The target is the bacterial protein COG2929 (COGs), possibly a single domain of it.

Target sequence: MDFEYDINKSKQNKEKHNIDFEEAKLLWNDYNLIELPSKNNDNLENRFLLIGKIEKNYYTSIVTYRKEIIRIISVRRSRKKEIELYEKNR

Starting nanobody, numbered sequentially along the chain: QVQLQESGGGLVQAGGSLRLSCAASGGTSSLLVMGWFRQAPGKEREFVAASHWYDGRTYYADSVRGRFTISRDNAKNTVYLEMNSLKPEDTAVYYCAAKLPSVRPVHDERGYDFWGQGTQVTVSS

Predicted starting complex, target first:
């Protein structure tokens, strides 16, 4: 399982959300990870919204796939409704 | 509509091996996961293994981890289940299944949108 991302976007994400994209890779260790289609702004590429846990905290990430590589676009703490989706449909 | 066709089931002695195949056809561009469930007589259907369509992530039930291997061939829209060190308790009908993105995790059968008709695997002593 291989990842890629823009290094400057990862640094910006760390400043804004206190998590960078290297740390975000841990999200893919969650056996209960859920993956939804994402409504992105331009629809130029298929994006997916992932909701899962790293340790005891919930995170939501936006990704796309390029030739079997996971491209991380953003990551943040999950919102209340996203946590509810994760817990309610287990 | 996605259609799934399993093959490779049969009778094998304990300790033996089998390889199941599942070919997908139809509108397969939206698939997220392909995988396998199984149902033994008198039991509920249970998750076995799955492969993520885009990045090749693999998932295994604890009961088969280390003995079964799932793989995919995206050029053929096909997943394979290599079953080794087979035990009588592996006897079941094995169903191929395919999943679109949803609020259900990979091991939850309720999140799978398309199902094959099943192939019988019988493991004798």

All structures and binding effects described here are computed predictions rather than measurements.

## Variant 1: R57L/P105L

Binder R57, in CDR2, packs against target M1 and W28, forms a salt bridge with E35 and hydrogen-bonds to Y65. Binder P105, in CDR3, touches target N32. With both replaced by leucine, predicted binding is greatly reduced, and the starting design remains the running best. No reliable pose emerges. Lost polar contacts or a looser CDR3 could be responsible.

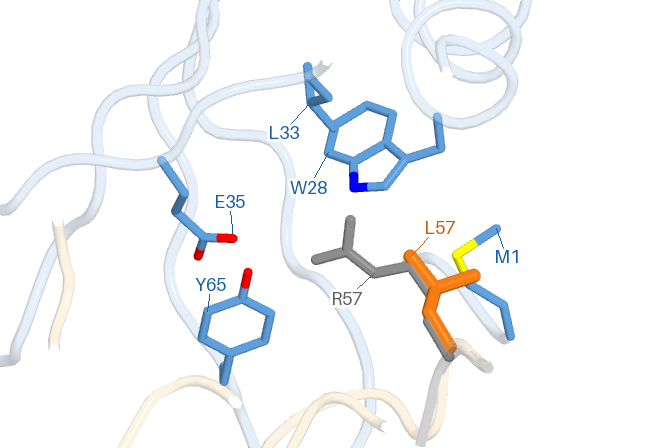
R57L, laid onto the earlier design's pose near target M1, W28, E35 and Y65, with the old side chain gray, the new one orange and target residues blue. Here and below, any dashes link polar atoms that lie close in one sampled model; a bond that most other predictions lack is treated as absent in the text.

## Variant 2: H52R/Y54I

In CDR2, H52 hydrogen-bonds to target E35 and rests against Y65, while Y54 contacts target F48 and Y65. This variant is predicted to bind far worse and is dropped. Its placement is uncertain. Removing two rings beside an aromatic patch may spoil the fit, but the mutations cannot be judged separately.

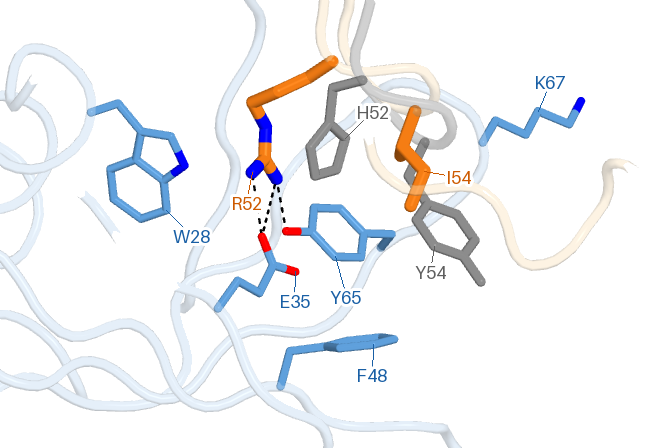
H52R/Y54I beside target E35, F48 and Y65.

## Variant 3: V103F

V103, in CDR3, lies against target N89. Computed binding goes down with phenylalanine, so valine stays. The ring still touches N89, but binder R57 loses its hydrogen bond to target Y65. A bulky hydrophobic group probably gains little beside this polar residue and may shift the binder.

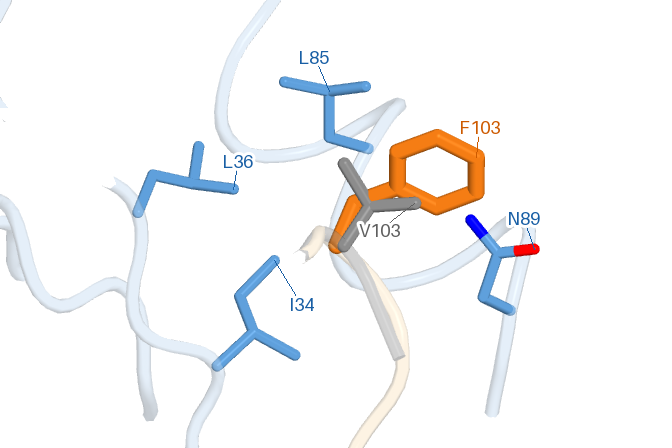
V103F near target L36, L85 and N89.

## Variant 4: R57S/P105R

Binder R57 spans target M1, W28, E35 and Y65, and binder P105 meets target N32. Predicted binding is sharply reduced, and neither mutation is kept. The complex has no dependable pose. Serine is likely too short to cover the arginine's surface, although losing the proline could also account for the result.

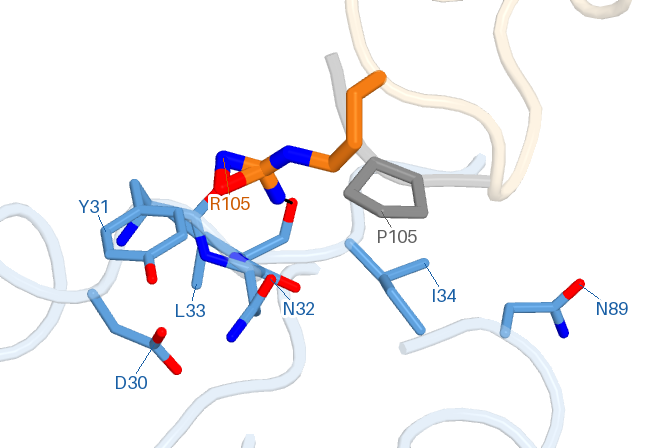
P105R near target Y31, N32 and I34.

## Variant 5: H52F/D55G

Binder H52 contacts target E35 and Y65, and D55, also in CDR2, packs against target Y65 and I70. The pair is predicted to bind much worse and is discarded without a convincing pose. Phenylalanine cannot hydrogen-bond to E35, and glycine removes packing while adding flexibility, so either change is a plausible cause.

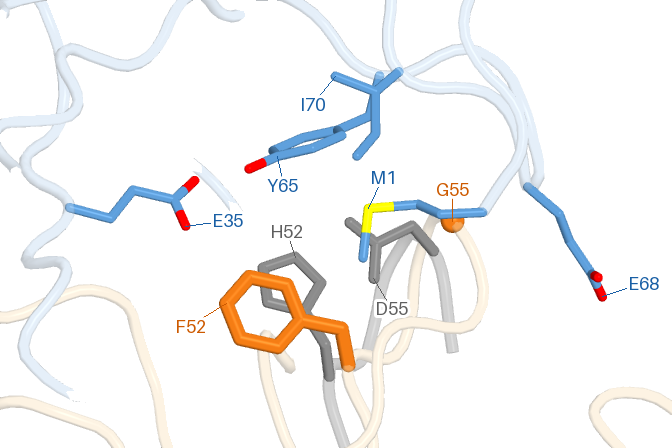
H52F/D55G near target E35, Y65 and I70.

## Variant 6: P101W

P101, in CDR3, sits against target L36, P37 and F48. Computed binding goes down steeply, and proline is retained. The tryptophan variant cannot be placed with confidence. Its large ring probably overfills the site, and the loop also loses proline's backbone constraint.

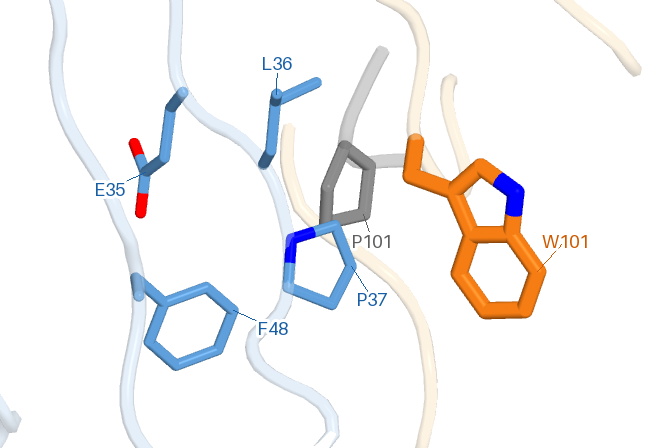
P101W against target L36, P37 and F48.

## Variant 7: H107V

H107, in CDR3, packs against target Y31 and hydrogen-bonds to N32. Predicted binding is essentially unchanged, and the running best keeps histidine. Valine only grazes these residues, but binder Y59 now packs against target Y31 and binder R65 hydrogen-bonds to it. These contacts may compensate for the loss.

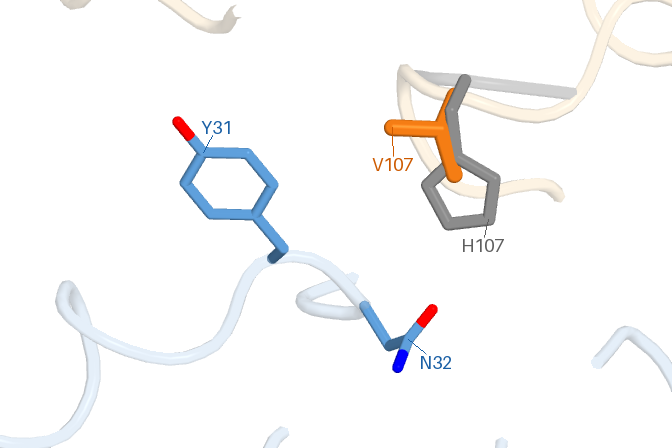
H107V beside target Y31 and N32.

## Variant 8: D55T

Binder D55 rests against target Y65 and I70. With threonine, predicted binding is improved, and this variant becomes the running best. T55 touches the same residues, while binder R57 exchanges its bonds to target E35 and Y65 for a hydrogen bond to the W28 backbone. A small neutral side chain likely suits this hydrophobic patch, near acidic target E68, better than a carboxylate. The R57 salt bridge appears dispensable.

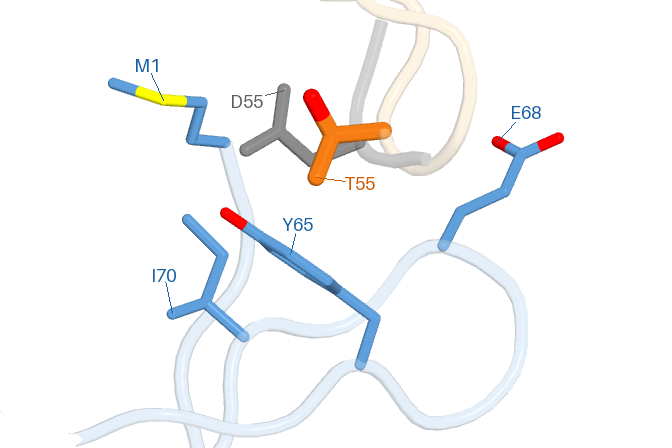
D55T near target Y65, E68 and I70.

## Variant 9: T55I/V103I

In the running best, T55 contacts target Y65 and I70, and V103 contacts target L36 and N89. The double mutant is predicted to bind worse and is set aside. I55 additionally reaches target M1, W28 and E68, while I103 keeps valine's partners. Binder R57 gains a hydrogen bond to the target D30 backbone, and binder P105 touches target N89. These added contacts do not explain the decline.

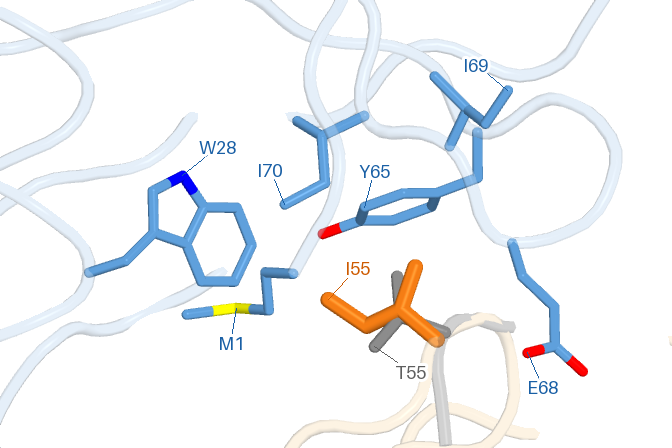
T55I among target M1, W28, Y65, E68 and I70.

## Variant 10: Y59T/V103T

Y59, in CDR2, has no consistent target contact, and V103 lies against target L36 and N89. Computed binding goes up, and both mutations join D55T in the running best. T59 packs against target Y31, while T103 touches target L85 and hydrogen-bonds to N89. Binder R57 adds a bond to the target D30 backbone. Threonine offers valine's shape with a hydroxyl that plausibly suits N89, but neither mutation can be credited alone.

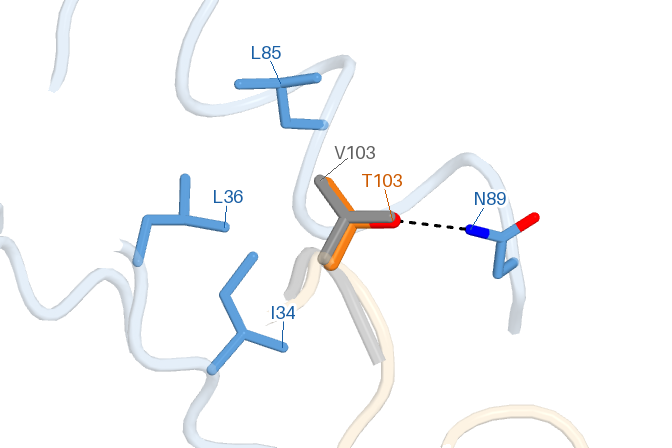
V103T near target L36, L85 and N89.

## Variant 11: P101V

Binder P101 now packs against target L36 and P37. Valine is predicted to bind far worse and is not adopted. It keeps both contacts, and binder P105 gains one with target N89, but the backbone hydrogen bond between binder S102 and target E35 disappears. Proline probably holds its neighbor in position for that bond.

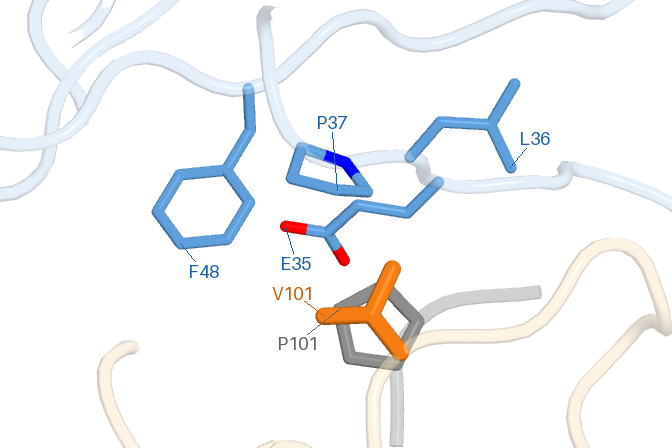
P101V beside target E35, L36 and P37.

## Variant 12: Y54F/R57N

Binder Y54 contacts target F48 and Y65. Binder R57 packs against target M1 and W28 and bonds to the backbone of W28 and D30. Predicted binding is strongly reduced, leaving the running best as it is. F54 keeps its partners, but N57 reaches only M1, and binder L32 loses target F48. The shorter residue at 57 is a likely cause, though the missing tyrosine hydroxyl may also matter.

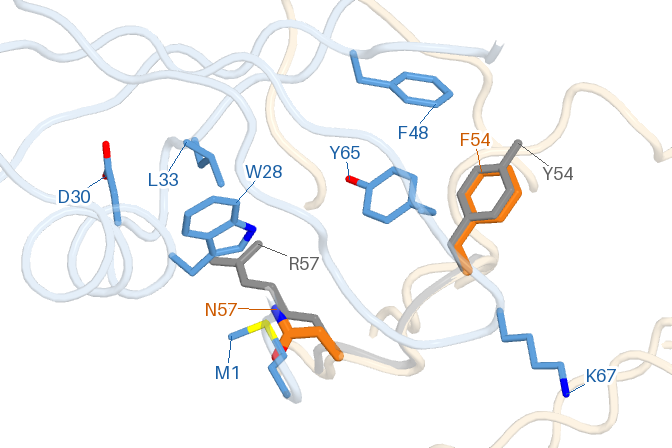
Y54F/R57N near target M1, W28, D30, F48 and Y65.

## Variant 13: S102T

The backbone of S102, in CDR3, hydrogen-bonds to the backbone of target E35. Computed binding goes down markedly, so serine stays. T102 loses the bond and scarcely meets target E35 or L36, and binder L32 separates from target F48. The added methyl group likely prevents the close approach that backbone pairing requires.

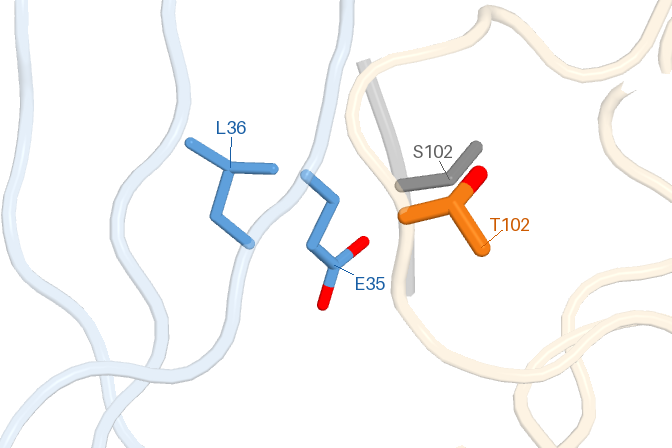
S102T beside target E35 and L36.

## Variant 14: R57W/R104F

Binder R57 contacts target M1 and W28 and bonds to the W28 and D30 backbone. R104, in CDR3, packs against and hydrogen-bonds to target N89. Predicted binding is about the same, and both arginines are kept. The new rings preserve the packing without the hydrogen bonds, and contact with target I34 passes from binder P105 to T103. Broad aromatic surfaces may make up for the lost polar interactions.

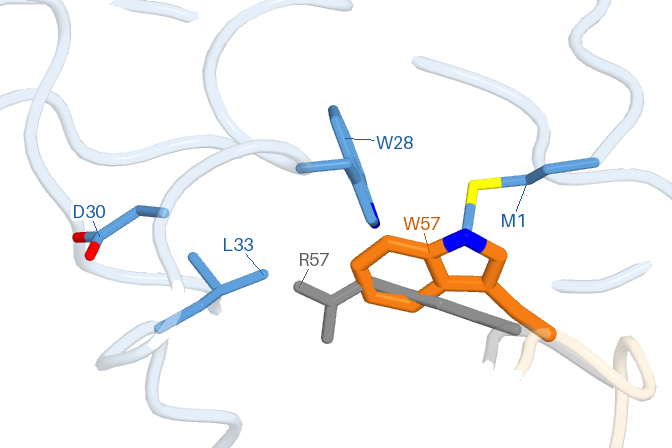
R57W near target M1, W28 and D30.

## Variant 15: Y54H

Binder Y54 lies against target F48 and Y65. Histidine leaves predicted binding largely unchanged and is not carried forward. H54 retains only Y65, suggesting that a smaller polar ring suffices and that direct contact with F48 is optional here.

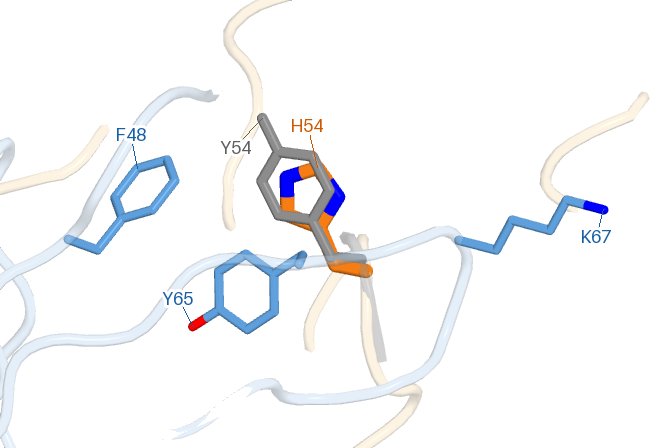
Y54H beside target F48 and Y65.

## Variant 16: L32F/S102N

L32, in CDR1, packs against target E35 and F48, and binder S102 pairs with the E35 backbone. This combination is predicted to bind much worse and is discarded. F32 keeps both partners, but N102 loses the backbone bond, and binder P101 loses target L36. The resemblance to S102T points to crowding at 102, although F32 may contribute.

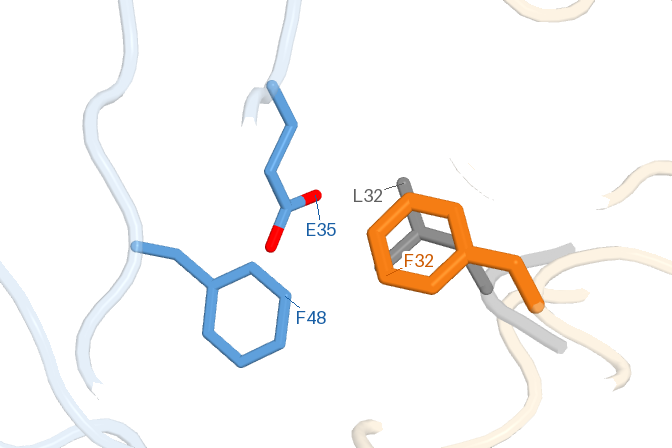
L32F against target E35 and F48.

## Variant 17: P105L/H107R

Binder P105 touches target N32 and I34, while binder H107 packs against target Y31 and bonds to N32. Computed binding goes far down, and neither mutation is retained. L105 contacts target N32 and R90, and R107 finds no stable partner. Binder R57 also loses its packing on target W28, and binder T59 loses target Y31. Since H107V was tolerated earlier, proline loss is a reasonable suspect, but arginine could be disruptive itself.

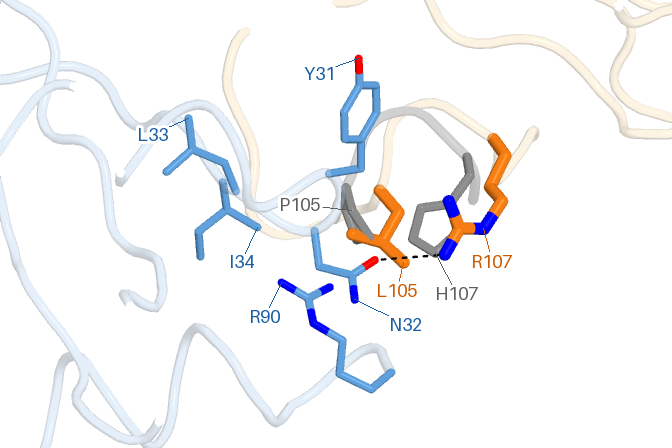
P105L/H107R near target Y31, N32, I34 and R90.

## Variant 18: Y54L

Binder Y54 contacts target F48 and Y65. With leucine, predicted binding is greatly reduced, and tyrosine stays. L54 touches only Y65, and binder L32 loses target F48. Histidine also gave up F48 at little cost, so the likely deficit is the flat shape or polarity that tyrosine and histidine share.

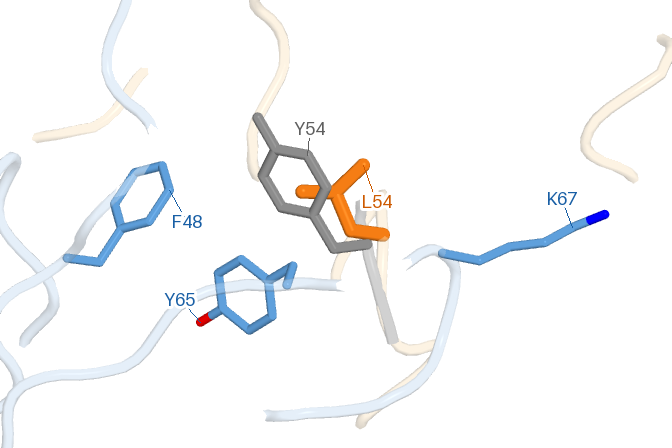
Y54L beside target F48 and Y65.

## Variant 19: T103N

Binder T103 packs against target L85 and hydrogen-bonds to N89. Predicted binding is effectively unchanged, and the running best keeps threonine. Asparagine reproduces both interactions, consistent with a site that accepts compact hydrogen-bonding side chains.

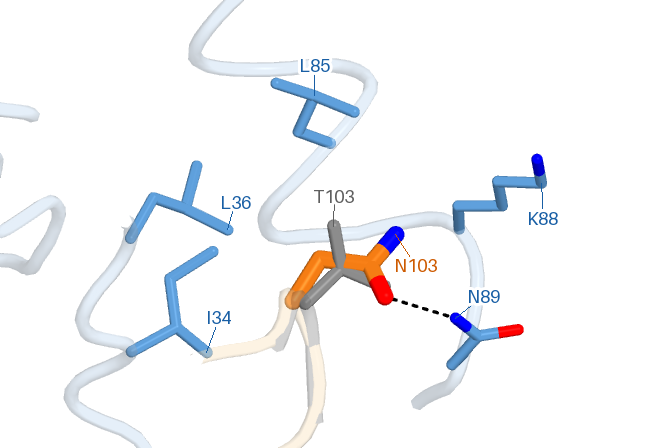
T103N near target L85 and N89.

## Final design and target preferences

The overall best is variant 10, which carries D55T/Y59T/V103T. It has a confidently modelled interface and is predicted to bind far better than the starting design.

Final sequence: QVQLQESGGGLVQAGGSLRLSCAASGGTSSLLVMGWFRQAPGKEREFVAASHWYTGRTTYADSVRGRFTISRDNAKNTVYLEMNSLKPEDTAVYYCAAKLPSTRPVHDERGYDFWGQGTQVTVSS

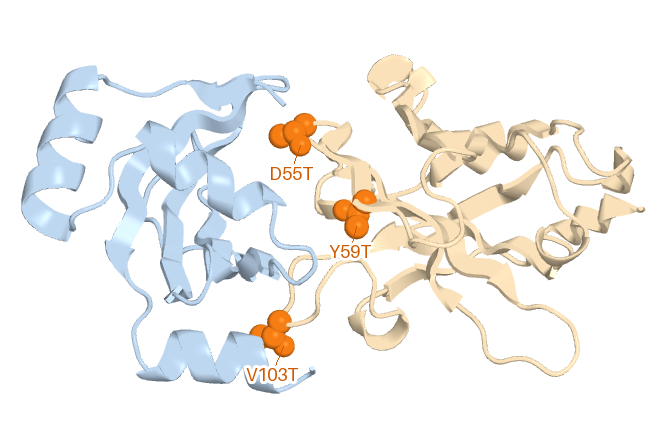
The final complex, with the target pale blue, the binder pale orange and side chains that differ from the start as orange spheres.

In CDR3, the predictions favor P101 against target L36 and P37, followed by a small serine at 102 whose backbone pairs with target E35. Even conservative replacements at these positions are costly. Position 103 appears to suit threonine or asparagine, which can bond to target N89. Proline at 105 is worth retaining, although it was only replaced alongside other mutations. Positions 104 and 107 seem more permissive.

In CDR2, the predictions favor a polar ring at 54 against target Y65 and a small neutral residue at 55 beside target Y65 and I70. Position 57 seems to need a side chain large enough to reach both M1 and W28 of the target, as arginine and tryptophan do. H52, bonded to target E35, and T59, against target Y31, belong to the favored design, though neither was tested alone.

The changes to avoid are those that disturb the backbone pairing with target E35, put large hydrophobic groups at binder 103 or place an aliphatic residue at binder 54. Added contacts alone do not ensure better predicted binding.